# Designing a nanobody against a HicB family protein

The target is a predicted nuclease of the RNase H fold, HicB family, from Gammaproteobacteria.

Target sequence: MNAQDYGITVRRVIEEGEPCFEARVRELPDVVEYADTFEEAYELAIDTIETTAEALAEQGRAMPGPQPPADDFSGRITLRVPKTLHRALAHLAEDEGVSLNQHIVTVLSYCQNAPYGAGTPES

Starting nanobody, numbered sequentially along its chain: EVQLLESGGGEVQPGGSLRLSCAASGFKFRLSDMHWYRQAPGKQREWVSTIDTGGGTEYASSVKGRFTISRDNAKNTLYLQMSSLRAEDTAVYYCAKVVLPLGPEPVAAYWGQGTLVTVKP

All structures and effects on binding described here come from computation, not from experiment.

## Round 1: Leu102Ser

Leu102Ser, in the binder's CDR3 loop, is predicted to be beneficial relative to the starting design. Leu102 makes a backbone hydrogen bond to target Arg61, whereas serine finds no lasting partner. Nearby, however, binder Val107 gains packing against target Arg61 and a backbone hydrogen bond to target Gln59. Binder Val99 takes over target Thr48 from binder Val98, which also leaves target Val31, and binder Lys28 loses its packing on target Asp36.

The benefit probably comes from the loop resettling, since serine itself contributes no contact. This design becomes the current lead.

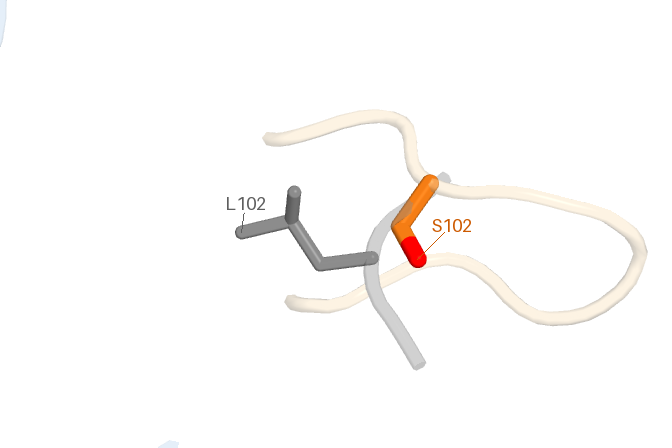
Leu102Ser, with the old binder laid onto the new pose, the old side chain gray and the new one orange; target residues, blue in close-ups, are too distant to appear here. The close-ups each come from a single predicted structure, whose polar contacts are dashed; the discussion ignores those that don't recur across predictions.

## Round 2: Leu31Tyr/Ala108Ile

With Leu31Tyr in CDR1 and Ala108Ile in CDR3, predicted affinity falls sharply. In the current lead, Leu31 rests against target Glu15 and Tyr34, and Ala108 against target Thr52. The variant cannot be placed reliably on the target, so its contacts are unknown. Both replacements are bulkier and may crowd their sites, but either could be responsible. Neither is kept.

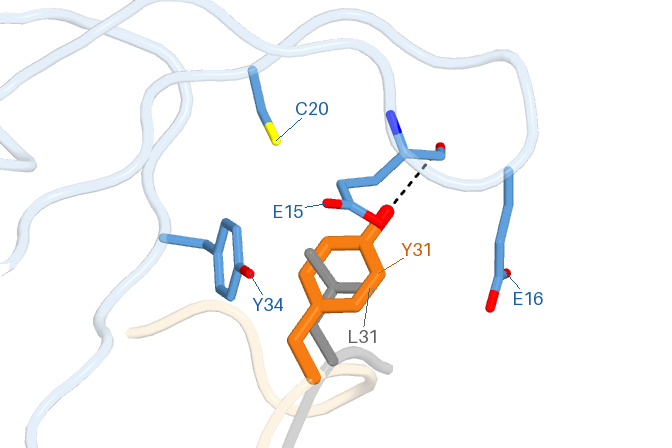
Leu31Tyr, shown with target Glu15, Glu16, Cys20 and Tyr34.

## Round 3: Pro106Gly

The CDR3 change Pro106Gly is predicted to be neutral. Proline only grazes target Gln59, and glycine only grazes target Arg61. Other contacts are traded: binder Val107 gains packing on target Ala55 but loses its hydrogen bond to Gln59, and target Thr48 passes back from binder Val99 to Val98. Binder Lys28 regains packing on target Asp36, while binder Ala108 leaves target Thr52. These shifts appear to cancel, and the current lead keeps its proline.

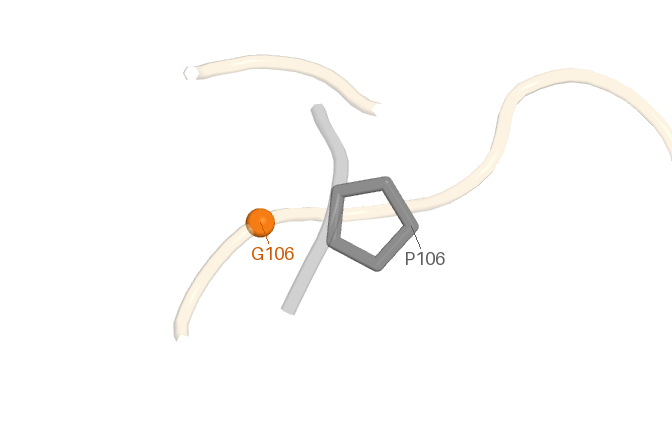
Pro106Gly, with the old binder laid onto the new pose and no target residue near enough to draw.

## Round 4: Val107Ile/Ala108Pro

Together, Val107Ile and Ala108Pro in CDR3 are predicted to be deleterious. Isoleucine retains valine's packing on target Leu56 and Arg61 and extends it to Ala55 and Gln59, but the backbone hydrogen bond to Gln59 disappears. Proline gives up alanine's contact with target Thr52 and merely brushes Ala55.

New packing of binder Val99 on target Thr52 and binder Ala109 on target Thr51 does not compensate. Proline restricts the backbone and may disturb its neighbor's hydrogen bond, although the pair does not isolate that effect. Both changes are dropped.

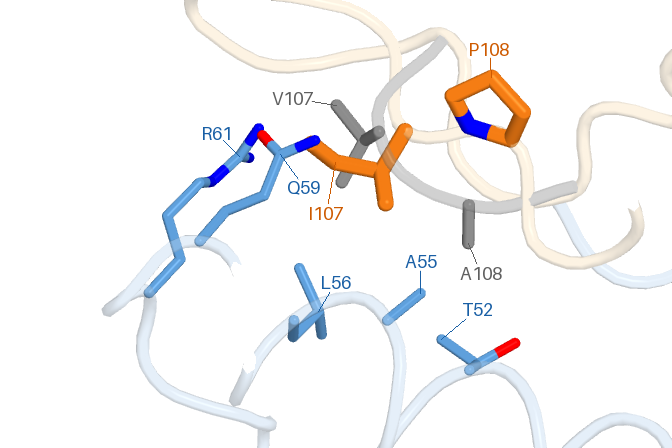
Val107Ile/Ala108Pro, beside target Thr52, Ala55, Leu56, Gln59 and Arg61.

## Round 5: Pro104Asp

Predicted affinity falls with Pro104Asp in CDR3. Neither residue has a persistent contact with the target, yet binder Val99 loses its packing on target Thr48, and binder Val107 its hydrogen bond to target Gln59. Proline may support these contacts indirectly by shaping the loop, and an added negative charge may also be unwelcome near this acidic target. Pro104 stays.

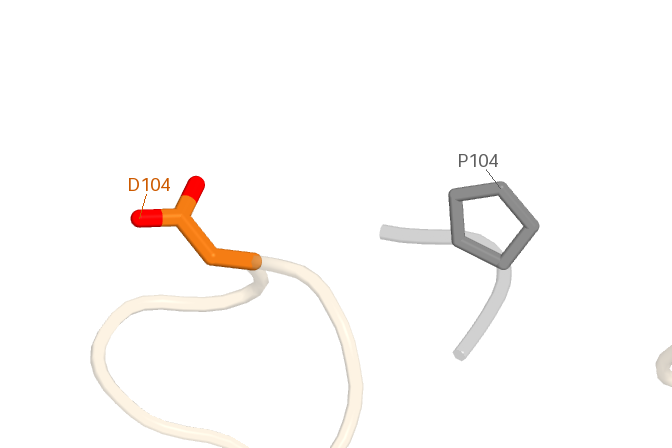
Pro104Asp, with the old binder overlaid on the new pose and no target residue within drawing range.

## Round 6: Leu100Ile/Pro101Ile/Glu105Gly/Pro106Gly

The CDR3 combination Leu100Ile/Pro101Ile/Glu105Gly/Pro106Gly is predicted to be advantageous. The changed residues themselves touch little. Where Leu100 packs against target Asp30, isoleucine lightly meets target Leu28, Asp30 and Thr52. Positions 101 and 105 have no stable contact before or after, and Gly106 skims target Gln59 and Arg61, where proline skims only Gln59.

The clearest gain is at binder Ser102, which now hydrogen bonds to target Arg61 through both backbone and side chain, although binder Val107 stops packing on target Leu56 and Arg61. Removing prolines and adding glycines plausibly lets the loop approach Arg61 differently, and losing a glutamate may ease charge repulsion. No single change can take the credit, and all four enter the current lead.

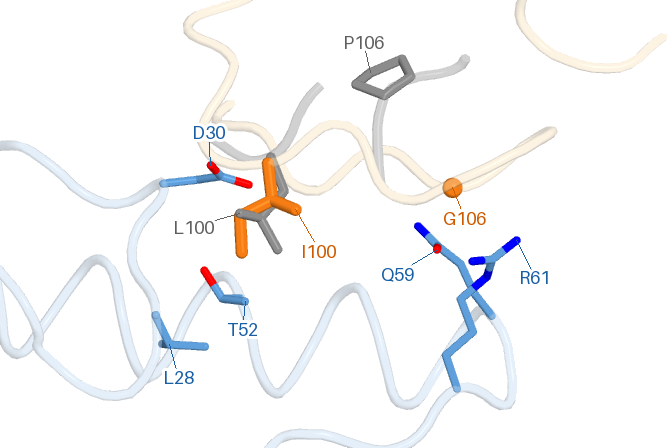
Leu100Ile and Pro106Gly, with target Leu28, Asp30, Thr52, Gln59 and Arg61.

## Round 7: Val107Leu

Val107Leu, in CDR3, is predicted to be tolerated, with essentially no gain or loss. Both residues make the same backbone hydrogen bond to target Gln59. Because that bond uses the main chain, a slightly longer side chain probably has little to add. The current lead retains valine.

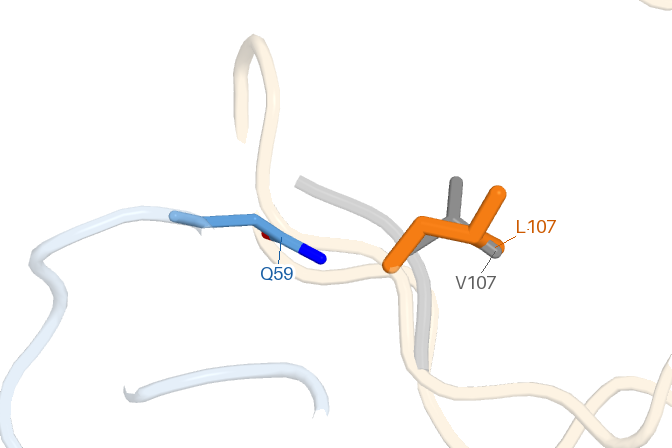
Val107Leu, next to target Gln59.

## Round 8: Gly26Glu/Gly106Pro

Pairing Gly26Glu in CDR1 with Gly106Pro in CDR3 is predicted to be damaging. Position 26 remains in glancing contact with target Leu44. Proline at 106 still grazes target Gln59 but no longer Arg61, and binder Ser102 loses its hydrogen bonding to that arginine.

This suggests that glycine helps the remodelled loop reach Arg61, even though it offered no advantage in the loop of round 3. A cost from the added glutamate cannot be excluded. Both glycines stay.

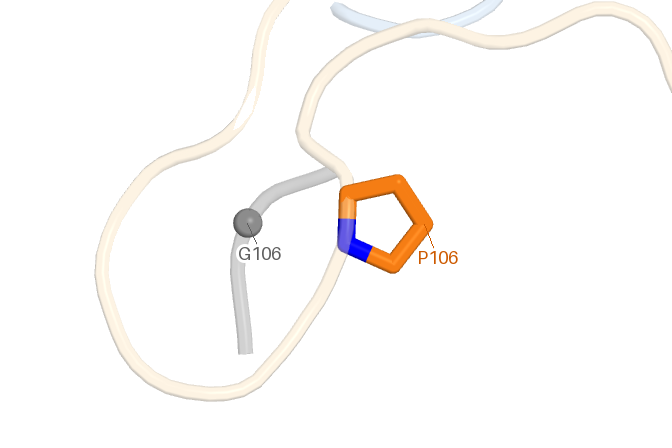
Gly106Pro, with the old binder laid onto the new pose and no target residue close enough to show.

## Round 9: Ser32Ala/Ser102Leu

With Ser32Ala in CDR1 and Ser102Leu in CDR3, predicted affinity rises. Position 32 makes no sustained target contact in either form. Leucine at 102 gives up serine's side-chain hydrogen bond to target Arg61, keeps the backbone one, and adds packing against target Leu56 and Arg61.

Arginine has a hydrocarbon stem that, together with a leucine, can offer a nonpolar resting place. That packing is the likeliest source of the gain, although Ala32 may help indirectly. The starting design's Leu102 lacks this packing, which may explain why removing it helps in round 1: a residue's value depends on the loop presenting it. Both changes join the current lead.

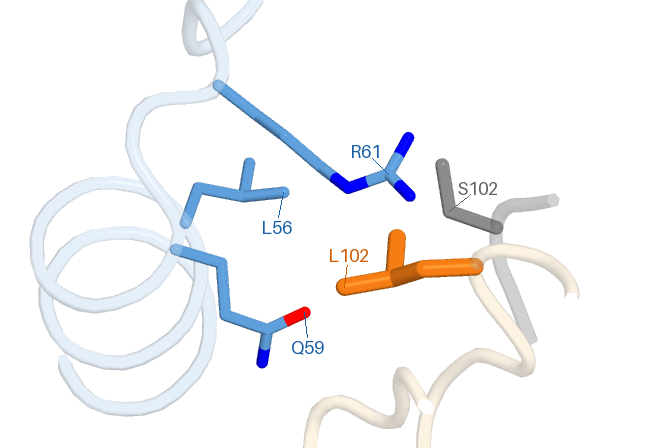
Ser102Leu, with target Leu56, Gln59 and Arg61.

## Round 10: Ile101Phe/Leu102Ser

Ile101Phe/Leu102Ser, in CDR3, is predicted to be deleterious. Phenylalanine at 101, like isoleucine, finds no regular partner. Serine at 102 loses the packing on target Leu56 and Arg61 along with the backbone hydrogen bond, and binder Ile100 stops packing on target Asp30. Serine does not recover the bonds it makes in round 6, so Phe101 may also be altering the loop. The current lead is unchanged.

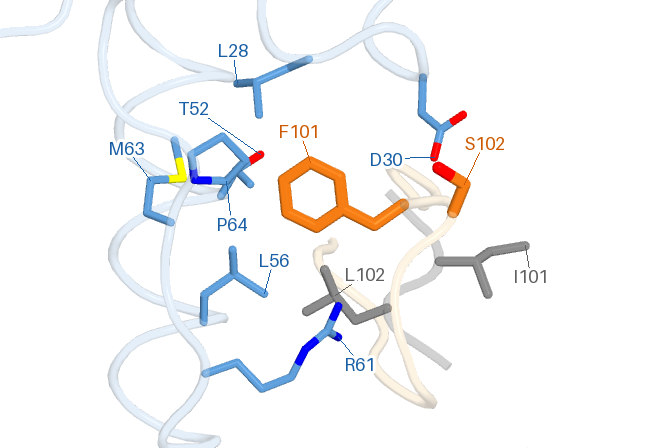
Leu102Ser and Ile101Phe, with the old binder laid onto the new pose, among target Leu28, Asp30, Thr52, Leu56, Arg61, Met63 and Pro64.

## Round 11: Val99Ile/Ile100Tyr/Leu102Phe/Gly103Arg

When CDR3 takes Val99Ile/Ile100Tyr/Leu102Phe/Gly103Arg, predicted affinity falls. Ile99 adds target Thr51 to valine's contact with Thr48, and Tyr100 stays against target Asp30. Phe102 extends leucine's packing to target Gln59 but loses the backbone hydrogen bond to target Arg61, which binder Arg103 now makes instead.

These contacts do not explain the decline. Fitting larger side chains into the loop may carry a conformational cost. None of the changes is carried forward.

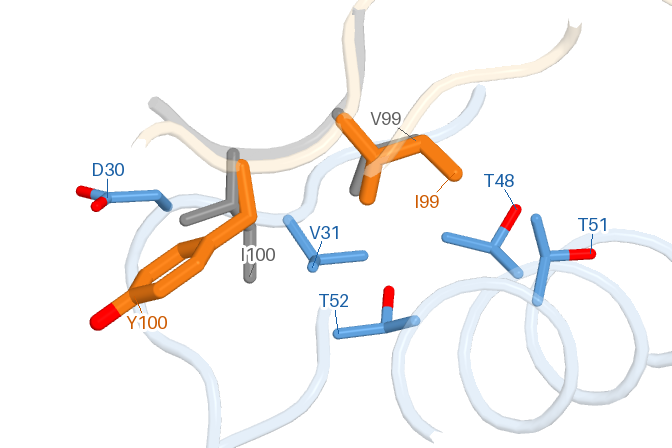
Val99Ile and Ile100Tyr, with target Asp30, Val31, Thr48, Thr51 and Thr52.

## Round 12: Lys28Tyr/Ile100Tyr/Leu102Gln/Tyr110Gln

Lys28Tyr in CDR1, combined with Ile100Tyr/Leu102Gln/Tyr110Gln in CDR3, is predicted to be severely damaging. Tyr28 preserves lysine's packing on target Cys20, Tyr34 and Ala35, but replaces the salt bridge to target Asp36 with packing and a hydrogen bond. Gln110 retains contact with target Thr51 while losing tyrosine's packing and hydrogen bonds at target Thr48. Binder Arg30 also loses its bond to the backbone of target Glu15.

Meanwhile, Tyr100 moves from target Asp30 to target Leu28, Thr52 and Leu56. Gln102 stops packing on target Arg61 but bonds to the backbone of target Ala62, and binder Pro104 gains a backbone bond to Arg61. The lost charge pair and aromatic anchor probably outweigh these additions, and the variant is set aside.

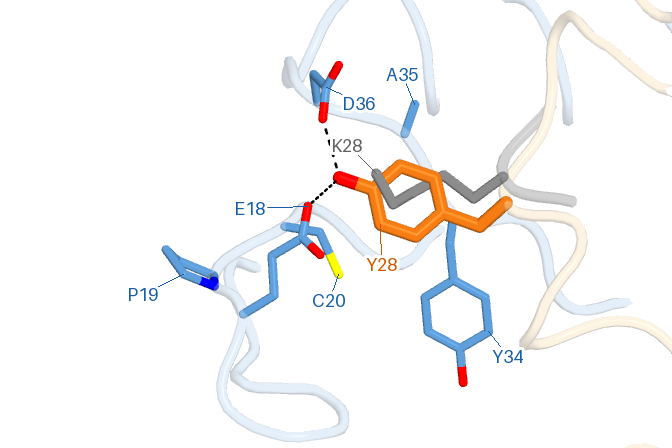
Lys28Tyr, with target Glu18, Pro19, Cys20, Tyr34, Ala35 and Asp36.

## Round 13: Lys28Phe/Leu102Tyr/Gly106Glu/Ala109Thr

With Lys28Phe in CDR1 and Leu102Tyr/Gly106Glu/Ala109Thr in CDR3, predicted affinity falls steeply. Phenylalanine covers lysine's patch but cannot form a salt bridge with target Asp36. Tyr102 leaves target Leu56 and Arg61 for faint contact with target Pro29 and Asp30. Position 106 brushes target Arg61 instead of Gln59, and Thr109 packs on target Thr51 and Thr52, where alanine hardly reaches Thr51.

The binder shifts on the target. Its Val107 gains packing on target Ala55 and Leu56 but loses the bond to Gln59, its Val99 leaves target Thr48, and its Arg30 loses the bond to target Glu15. So broad a rearrangement cannot be assigned to one change. The current lead stands.

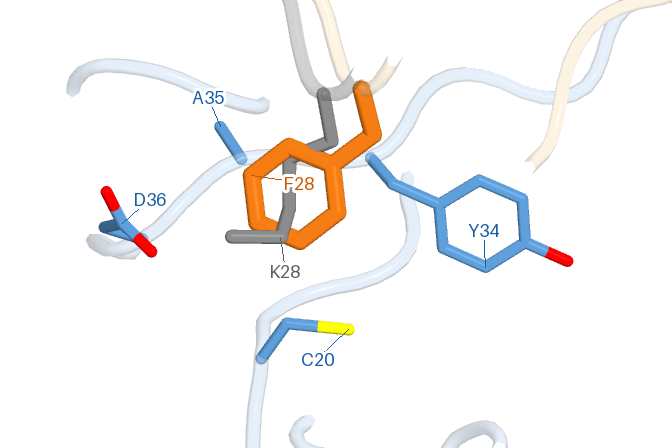
Lys28Phe, against target Cys20, Tyr34, Ala35 and Asp36.

## Round 14: Val99Ile/Leu102Phe

The CDR3 pair Val99Ile/Leu102Phe is predicted to be neutral. Ile99 reaches target Thr51 as well as Thr48. Phe102 keeps the packing on target Leu56 and Arg61 and adds Gln59, but lacks leucine's backbone hydrogen bond to Arg61. Extra packing may offset the lost bond.

Both changes also appear in round 11, so the decline there points to Ile100Tyr, Gly103Arg or their interplay with this pair. The current lead keeps Val99 and Leu102.

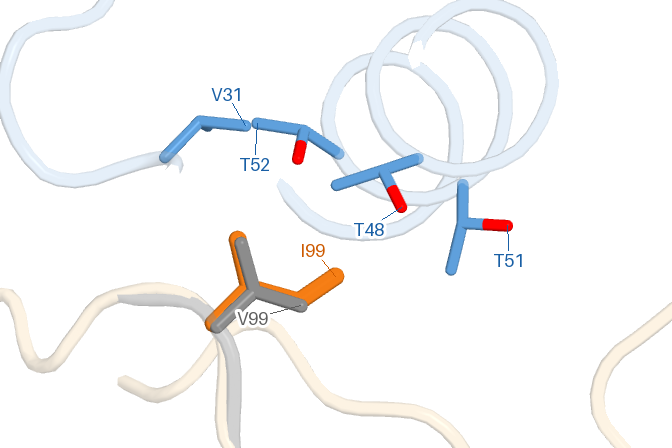
Val99Ile, with target Val31, Thr48, Thr51 and Thr52.

## Round 15: Arg30Tyr/Ala108Asn

Arg30Tyr in CDR1 with Ala108Asn in CDR3 is predicted to be strongly deleterious. In the current lead, Arg30 forms salt bridges with target Glu16 and Glu18, packs against Glu18 and bonds to the backbone of target Glu15. Ala108 sits against target Thr52.

No dependable bound arrangement emerges for the variant. Tyrosine cannot supply the positive charge that suits those glutamates, and asparagine may be too large or polar for alanine's place, but their effects cannot be separated. Neither is kept.

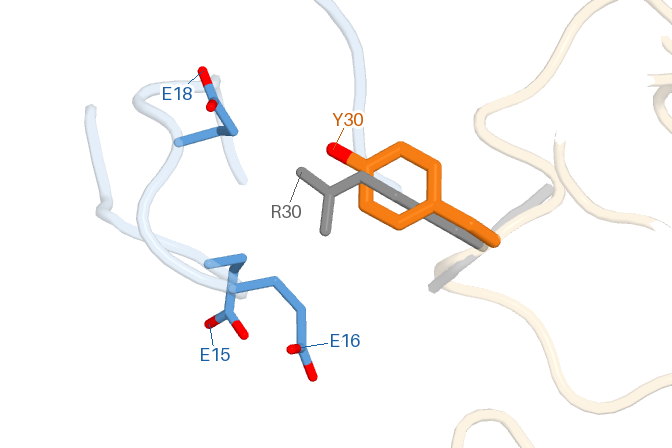
Arg30Tyr, with target Glu15, Glu16 and Glu18.

## Round 16: Lys28Pro/Leu31Val/Ala32His/Ile100Ala

After Lys28Pro/Leu31Val/Ala32His in CDR1 and Ile100Ala in CDR3, predicted affinity falls by a wide margin. The variant's placement is too uncertain to read contacts from. Proline removes the charge that pairs with target Asp36 and may distort CDR1. Valine shortens a side chain lying on target Glu15, Glu16 and Tyr34, alanine trims the one on target Asp30, and histidine adds bulk where there is no lasting contact. Any of these could contribute, and all are discarded.

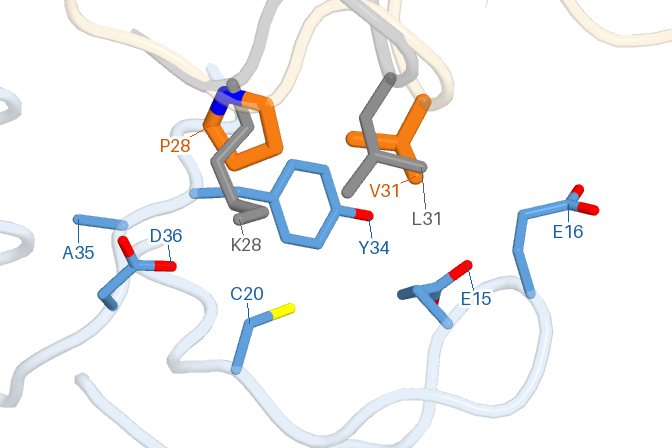
Lys28Pro and Leu31Val, with target Glu15, Glu16, Cys20, Tyr34, Ala35 and Asp36.

## What the target wants from a binder

The best design is the lead from round 9, which differs from the start by Ser32Ala/Leu100Ile/Pro101Ile/Glu105Gly/Pro106Gly. Its predicted affinity is far higher than the starting design's, and its interface is modelled with confidence.

Final sequence: EVQLLESGGGEVQPGGSLRLSCAASGFKFRLADMHWYRQAPGKQREWVSTIDTGGGTEYASSVKGRFTISRDNAKNTLYLQMSSLRAEDTAVYYCAKVVIILGPGGVAAYWGQGTLVTVKP

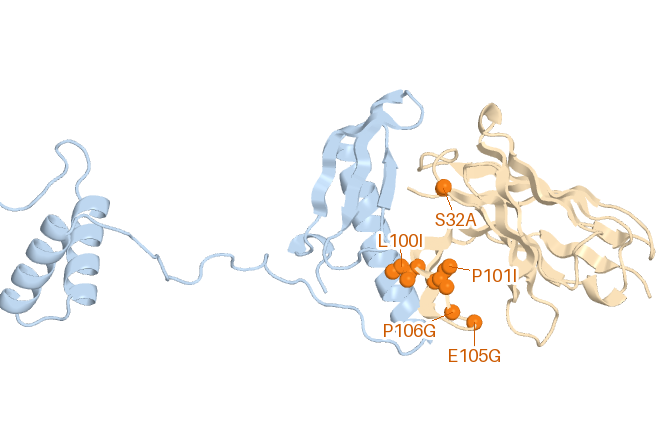
The whole final complex, with the target pale blue, the binder pale orange and the side chains that differ from the start as orange spheres.

The predictions favor positive side chains facing the target's acidic residues: binder Lys28 at target Asp36, binder Arg30 at target Glu16 and Glu18, and binder Lys97, which is never varied, at target Glu33. Beside them, binder Leu31 supplies aliphatic packing on target Glu15, Glu16 and Tyr34.

Along the target's helix, they favor a branched nonpolar residue at binder position 99 against Thr48, a small alanine at 108 against Thr52, and a tyrosine at 110 that packs on Thr48 and Thr51 while hydrogen bonding to Thr48. Binder Ile100 rests on target Asp30 nearby. In the remodelled CDR3, with glycines at 105 and 106 and Pro104 retained, position 102 suits leucine or possibly phenylalanine against target Leu56 and Arg61. Either valine or leucine at 107 can offer its backbone to target Gln59.

The predictions disfavor aspartate at binder position 104 and combinations that remove the charge at 28 or 30, or replace Leu31, Ala108 or Tyr110, though none of those replacements is tested alone. They favor keeping the charge pairs and a well-placed CDR3 backbone over adding bulk simply to touch more of the target.